Shaping a minibinder against ATP synthase subunit delta

The surface covered by this binder lay mostly along the C-terminal helix of ATP synthase subunit delta from Candidatus Kaiserbacteria, a largely hydrophobic strip with a loop beside it. The structures were all predicted, and each verdict on binding was computed from them, not measured.

The target sequence was: MDRLITTYAQLMLAYAPEKVRASMEKRGHGKLWKRTLRKALLLAGKSTARTEPVVILARESDKQKHAENIAKSGGAEARVAIDASIVGGFILQKGFSRIDRSYKTALHTLYKKVTA

The 75-residue binder started as: SEEELERRVDAEIVEALRIINDGLVEAVEESGMPGAEEKKAALREAMEALEKRPTRRNALNVIGVNMRAMAALAQ

A model of the two together, with the target as the first chain:
């Protein structure tokens, strides 16, 4: 139990939390979500040096395309993870910090500005 | 209101839409999806109209065409 919760919490720190939650629900572990989140917050306060930054891209070729902006956001040394569902742009995760520069988020922000 | 739709959008917004629009044209090209040429043409046409006349109406149209291309790419 505690090992399982710690494993999920460590995955939340290293990977997208929403994907971890979906995996937990699929495996019948959804009831552990609150304890896992609490553990992840505790670990995040102590494990910043142990959690590698991750940049999420739709495809490998987008790394070079966004390299300057990724570096400006603090992701120059980040590990690359591929998630085609973002379609374009990048998402940088550093511990609990998330910088979302995906095209979907950018368009939503622009929609709000145009309609304000 | 029609008056609101004809108001100009800031050049910063037009540039941001150009960057996303160009990225989507490239993504559609790389995807090899059915109807890629039609989707690229729609993206380019909407962006050209916005650059010629930078109104809220044209910016919303670019956003809409961009979102449709994203939905197609996500399948």
């Amino acid at each position: 139990m505690d090992r399982l919760i710690t494993t999920y919490a460590q995955l939340m720190l290293a990977y997208a939390p929403e994907k971890v939650r979906a995996s937990m629900e699929k495996r019948g572990h959804g009831k552990l979500w609150k304890r896992t989140l609490r553990k992840a917050l505790l670990l995040a306060g102590k494990s910043t040096a142990r959690t590698e930054p991750v940049v999420i891209l739709a495809r490998e070729s987008d790394k070079q395309k966004h390299a300057e902006n990724i570096a400006k956001s603090g992701g120059a040394e980040a590990r690359v993870a591929i998630d085609a569902s973002i379609v374009g742009g990048f998402i940088l995760q550093k511990g609990f910090s998330r910088i979302d520069r995906s095209y979907k988020t950018a368009l939503h922000t622009l929609y709000k500005k145009v309609t304000a | 209101s029609e008056e609101e739709l004809e108001r100009r959008v800031d050049a910063e917004i037009v540039e941001a839409l150009r960057i996303i629009n160009d990225g989507l044209v490239e993504a559609v090209e790389e995807s090899g999806m059915p109807g890629a040429e039609e989707k690229k043409a729609a993206l380019r046409e909407a962006m050209e109209a916005l650059e010629k006349r930078p109104t809220r109406r044209n910016a919303l149209n670019v956003i809409g065409v961009n979102m449709r291309a994203m939905a197609a790419l996500a399948q």

The binder met the target mainly through its second and fourth helices. The second faced target Y103, A106, L107 and L110, while the fourth ran from the target's C-terminus past V114, Y111 and L107 to the loop residue V87. Each round was built on and compared with the best design so far, called the template. All substitutions were in the binder.

Round 1 combined L17A and I20V in the second helix, and the modelled interface deteriorated sharply. L17 had rested on target L110, which alanine hardly reached. I20 had spanned target Y103, A106 and L107, whereas valine kept only A106. Binder I63 picked up contacts, but V9, I13 and A16 each lost some. Trimming neighbouring hydrophobic side chains probably left the strip poorly covered, though the blame could not be divided between them.

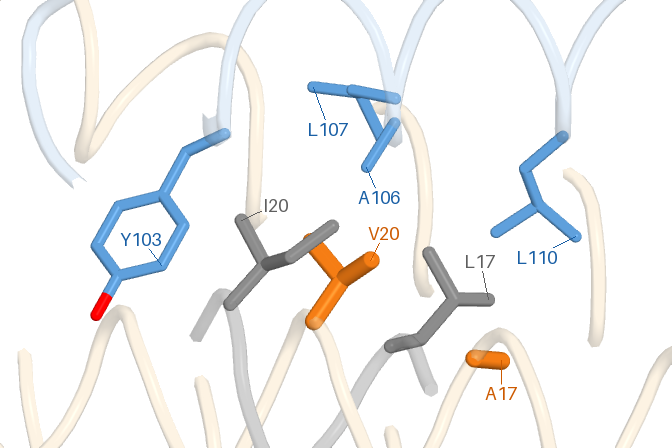
L17A and I20V near target Y103, A106, L107 and L110, with old side chains gray, new ones orange and target residues blue. In every panel, a dashed line is a polar contact in that particular model; only those that persist from model to model count as bonds in the text.

Round 2 tried L24F in the second helix with M70F in the fourth, and came out behind in the prediction. F24 kept leucine's contact with target Y103 and added L107. F70 still met target V87 and K104 but lost methionine's contact with Y103, as did binder I20. Binder V9 and I13 also lost packing. The rigid rings may together have been hard to accommodate around the tyrosine.

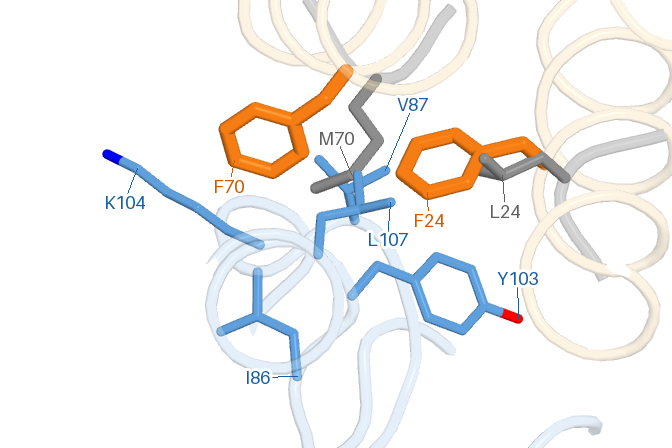
L24F and M70F beside target V87, Y103, K104 and L107.

Round 3 paired A16M in the second helix with I63L in the fourth, which was predicted to impair binding severely. M16 lay against target L110, as alanine had. L63 spread from target Y111 onto L107, L110 and V114, but binder M67 shifted from L107 to Y111, and V9 and I13 came away from V114. The wider reach of one residue seemed to come at its neighbours' expense.

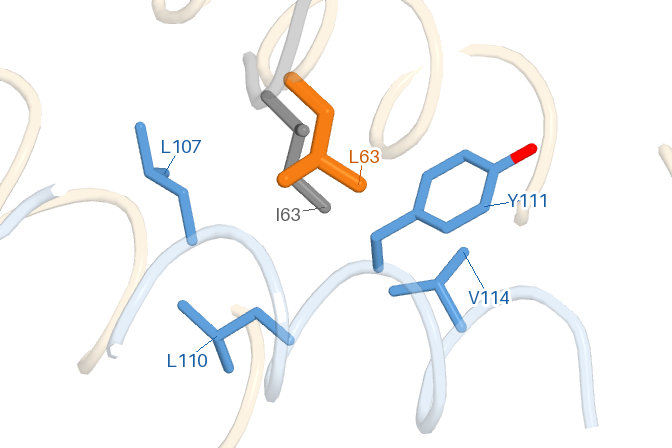
I63L among target L107, L110, Y111 and V114.

In round 4, L24K was expected to hurt greatly. Leucine had packed against target Y103, and with lysine there the binder could no longer be placed reliably. No new contacts could be interpreted, but a charged group that needs water or a polar partner was plausibly a poor replacement in this nonpolar contact.

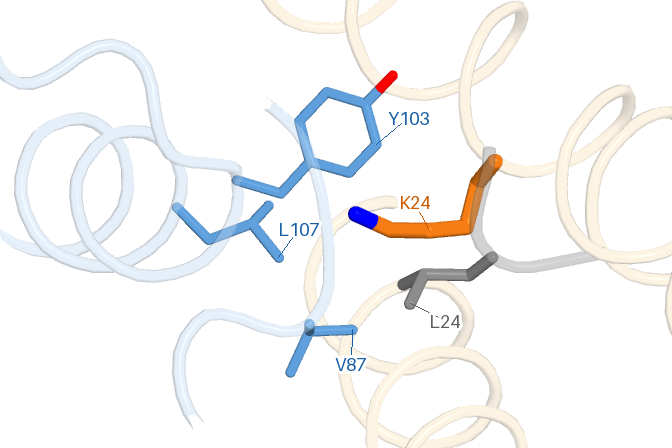
L24K shown with target V87, Y103 and L107.

Round 5 took I63L alone, and the modelled interface deteriorated. Leucine again reached beyond target Y111, this time to L110 and V114, and binder M70 gained L107. However, binder V9 lost V114 and I13 lost L110. Leucine branches farther from the backbone than isoleucine, and that shape may have displaced its neighbours. The drop was smaller than in round 3, suggesting that A16M had added to the cost there.

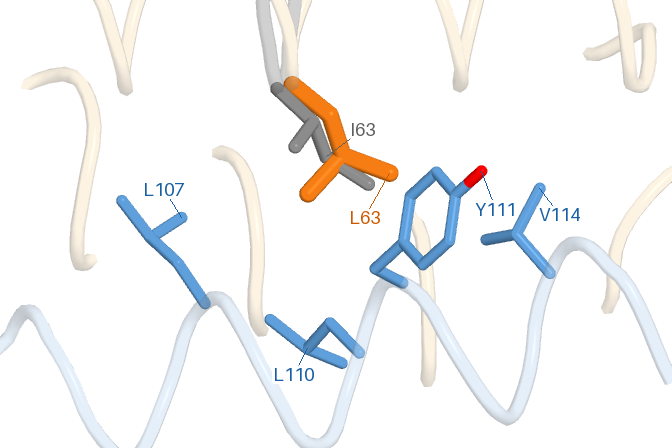
I63L facing target L107, L110, Y111 and V114.

L24M, in round 6, was predicted to impair binding. Methionine preserved the contact with target Y103, yet binder V9 and I13 lost their hold on V114 and L110, respectively, at the other end of the interface. Staying hydrophobic cost less than lysine had, but the compact, branched leucine apparently seated the helix better than a flexible chain.

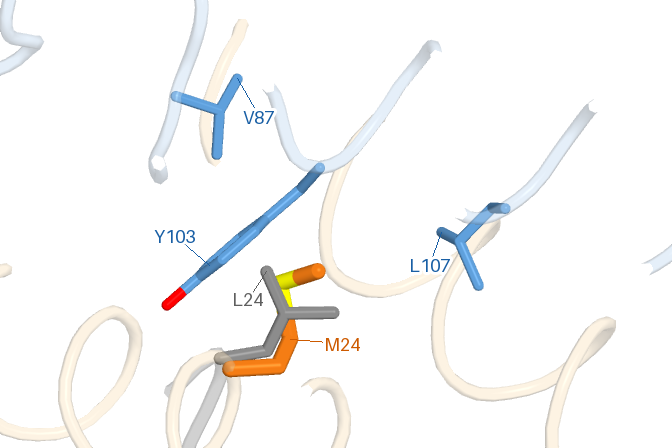
L24M next to target V87, Y103 and L107.

Round 7 introduced A16Q in the second helix and A74Q at the end of the fourth, and the modelled interface improved. Q16 kept alanine's contact with target L110. Whereas A74 had only grazed target V87, Q74 packed against it and hydrogen-bonded to the backbone of target S85. Binder I63 also gained L110. Glutamine suits an interface rim because its methylenes can pack while its amide finds water or a polar partner. The new hydrogen bond was an attractive explanation, but neither substitution was tried alone. Both went into the new template.

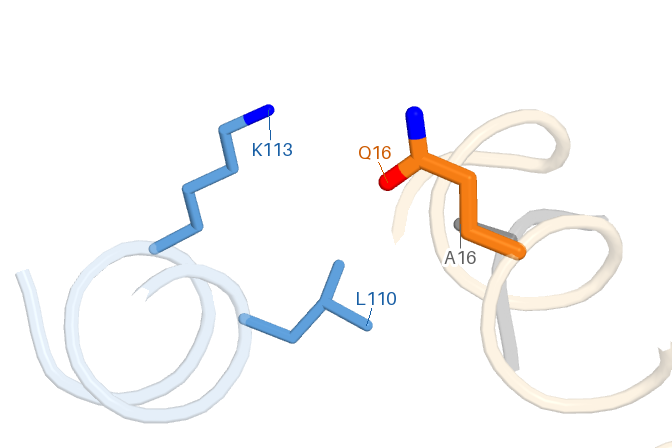
A16Q alongside target L110 and K113.

With A59I in round 8, the design fell behind the new template in the prediction. This fourth-helix position touched target V114 both before and after. However, binder R56 lost its hydrogen bond to the backbone of target A116, I13 lost V114, and I20 lost A106. The small alanine had probably let the target's C-terminus sit close, and added bulk pushed it away.

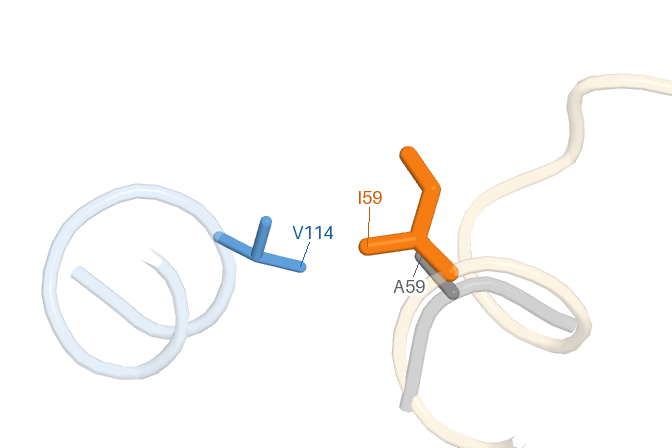
A59I opposite target V114.

Round 9 put A59L at the same site and was expected to hurt badly. Leucine also touched target V114, but again the bond from binder R56 to target A116 disappeared, and binder I13 lost L110. This supported the idea of limited room, although the contacts did not explain why leucine fared worse than isoleucine.

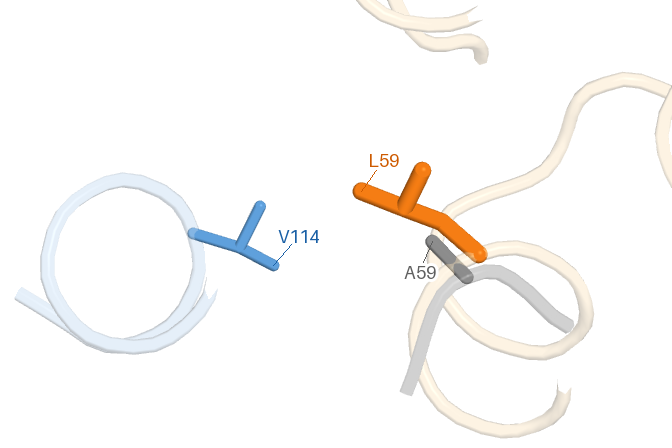
A59L beside target V114.

Round 10 tested I20W, which came out far behind in the prediction. Isoleucine had fitted against target Y103, A106 and L107 in the middle of the interface, and the tryptophan variant gave no trustworthy arrangement of the complex. The large indole was most likely too much for that space.

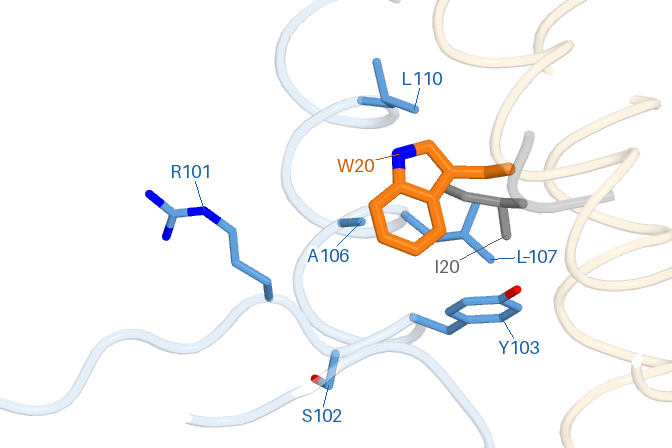
I20W with target Y103, A106, L107 and L110 around it.

In round 11, L73Q near the end of the fourth helix was predicted to impair binding heavily. Glutamine still touched target V87, as leucine had, but binder L24 lost Y103 and I63 lost L110. A polar amide was presumably a poorer partner for valine, and the effect appeared to spread along the interface. The residue type accepted at binder position 74 did not suit the position next door.

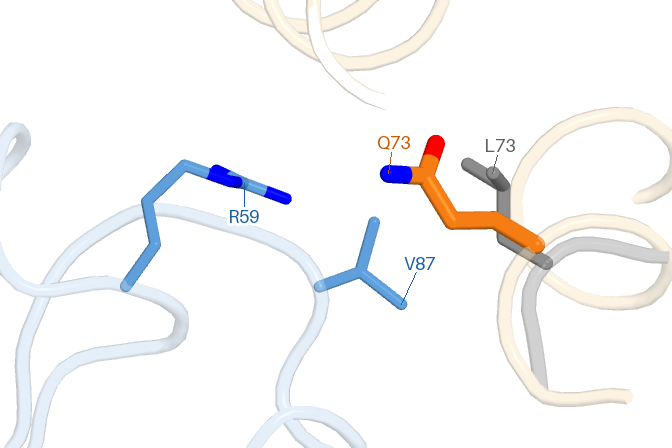
L73Q near target R59 and V87.

Round 12 combined L24K and E30V, both in the second helix, and the modelled interface deteriorated greatly. K24 touched target V87 in place of Y103, and binder M70 lost Y103 as well. In the template, E30 had formed a salt bridge with target R59, whereas valine made no lasting contact. Since L24K alone had been very costly on the earlier template, this round could not establish what that bridge was worth.

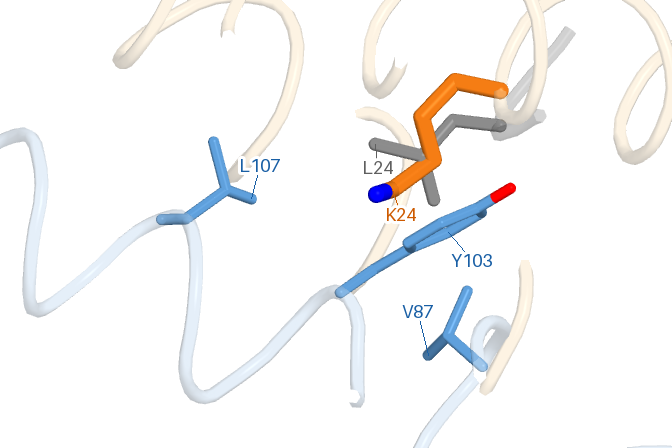
L24K in the vicinity of target V87, Y103 and L107.

Round 13 brought E26Q in the second helix together with A59E, a pair expected to hurt considerably. Neutral Q26 gave up the salt bridge to target K65. Binder E59 touched target V114, but binder I13 lost that valine and R56 again lost its bond to A116. The echo of the other substitutions at position 59 pointed to crowding, now with a charge against a hydrophobic residue, though the pairing left this unproven.

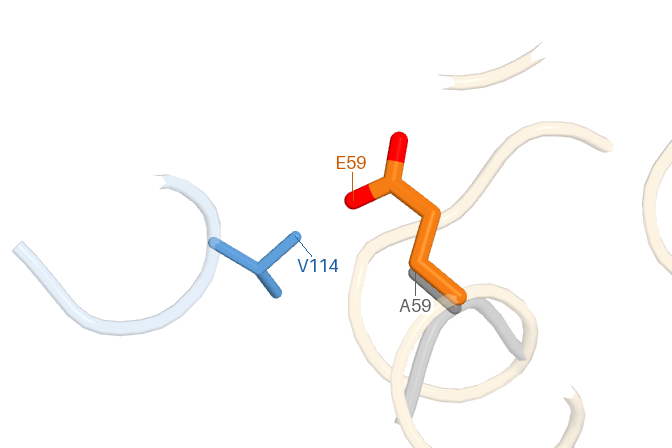
A59E adjacent to target V114.

Round 14 made the single substitution M70I, which was predicted to improve binding. Isoleucine retained methionine's contacts with target V87, Y103 and K104, and binder M67 gained K104. With so little change in partners, the benefit may have come from fit, as a compact side chain has less flexibility to lose on settling between the target's loop and helix. I70 joined Q16 and Q74 in the template.

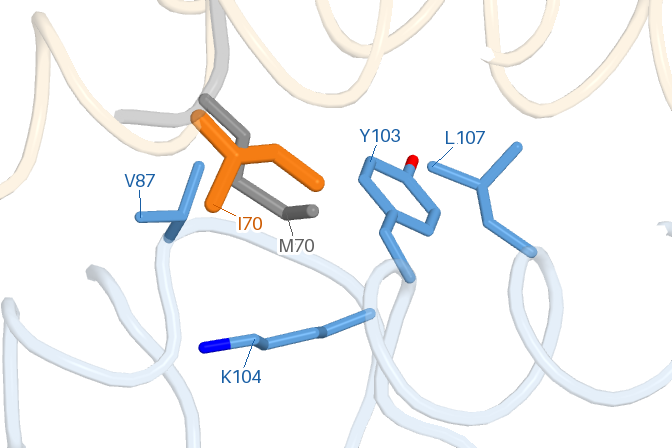
M70I amid target V87, Y103, K104 and L107.

For round 15, R56M and I70W altered opposite ends of the fourth helix, and the design landed far behind in the prediction. No dependable binding geometry emerged. R56 had packed on target V114 and hydrogen-bonded to the backbone of V114 and A116, bonds that a methionine side chain could not supply. Tryptophan may also have overfilled the space by target V87, Y103 and K104. Either change could have been responsible.

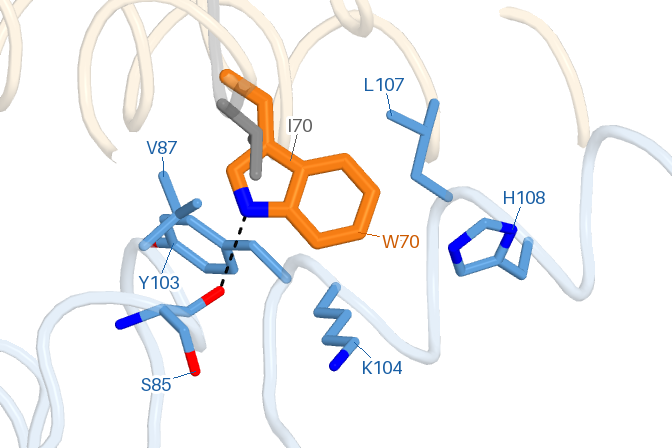
I70W shown with target S85, V87, Y103, K104, L107 and H108.

Round 16 joined L24W with L73E, and the modelled interface suffered a large decline. W24 left target Y103 for V87, while E73 lost V87 and merely brushed target A84. Binder I70 also lost Y103, M67 lost K104, and V9 lost V114. Bulk at one position and charge at the other seemed to disrupt the hydrophobic cluster, consistent with the earlier substitutions of both leucines.

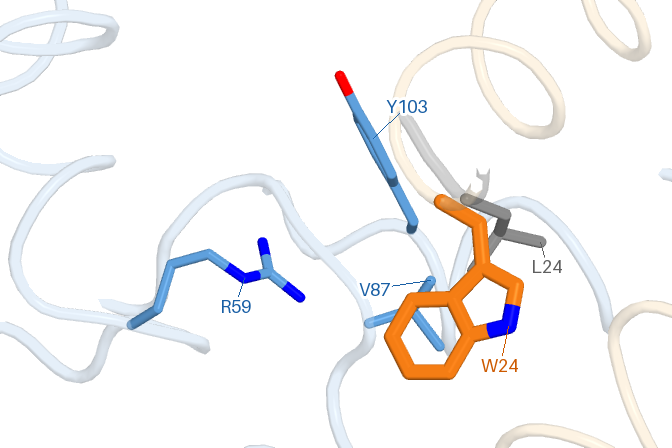
L24W close to target R59, V87 and Y103.

In round 17, E6R in the first helix and Q16E left predicted binding essentially unchanged. Position 6 had no persistent target contact with either side chain, and E16 packed against target L110 as Q16 had. Glutamate has the same methylenes as glutamine, and its charge could probably stay exposed at this edge. The template was retained.

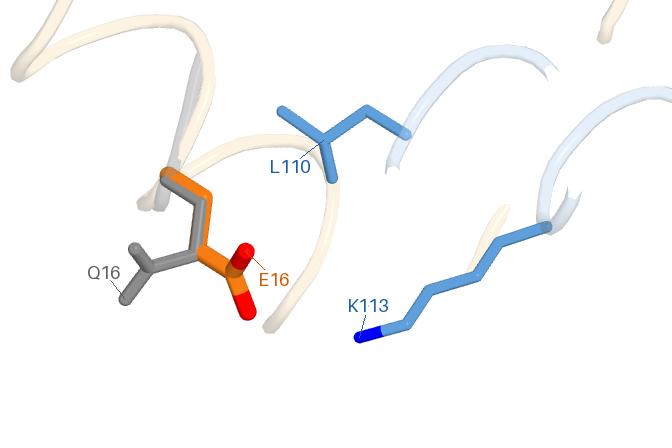
Q16E by target L110 and K113.

Round 18 reversed a charge with E26R and came out about level in the prediction. The salt bridge to target K65 vanished, arginine found no steady partner, and binder I20 lost A106. The bridge therefore seemed to contribute little, as is common for exposed ion pairs, which made A59E the likelier cause of the decline in round 13. The template again stayed as it was.

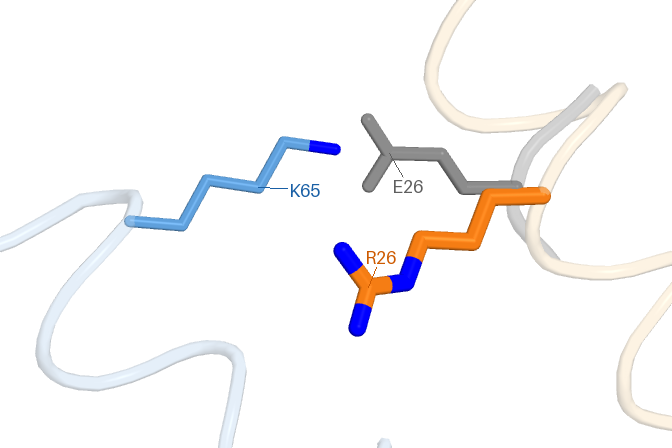
E26R shown with target K65.

The best design overall was the one from round 14, carrying A16Q, M70I and A74Q. It came out far ahead of the starting design in the prediction, with a confidently modelled interface.

Its sequence was: SEEELERRVDAEIVEQLRIINDGLVEAVEESGMPGAEEKKAALREAMEALEKRPTRRNALNVIGVNMRAIAALQQ

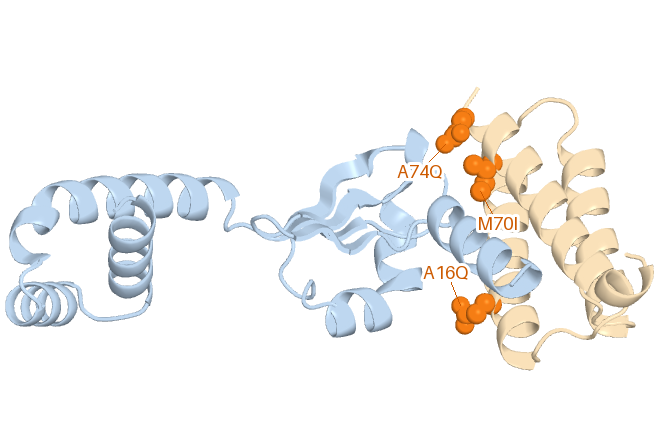
The whole final complex, with the target pale blue, the binder pale orange and side chains that differ from the start as orange spheres.

Taken together, the predictions favored closely fitted aliphatic side chains along the target's C-terminal helix. Binder I13, L17, I20, L60, I63 and M67 covered the strip from target A106 to V114, while L24, I70 and L73 covered Y103 and V87. Shape mattered, with leucine preferred at 24 and isoleucine at 63 and 70. At one end, the models favored a small alanine at binder position 59, near the backbone hydrogen bonds made by R56. At the other, the best design had Q74 reaching the backbone of target S85, a gain shared with Q16. Binder positions 6, 16 and 26 appeared tolerant of charge changes.

The predictions argued against shrinking 17 and 20 together, enlarging 59, putting large aromatics at 20, 24 or 70 (the last two tried only in pairs), and placing polar or charged side chains at 24 or 73. They also gave little reason to chase extra contacts for one residue when its neighbours lost theirs.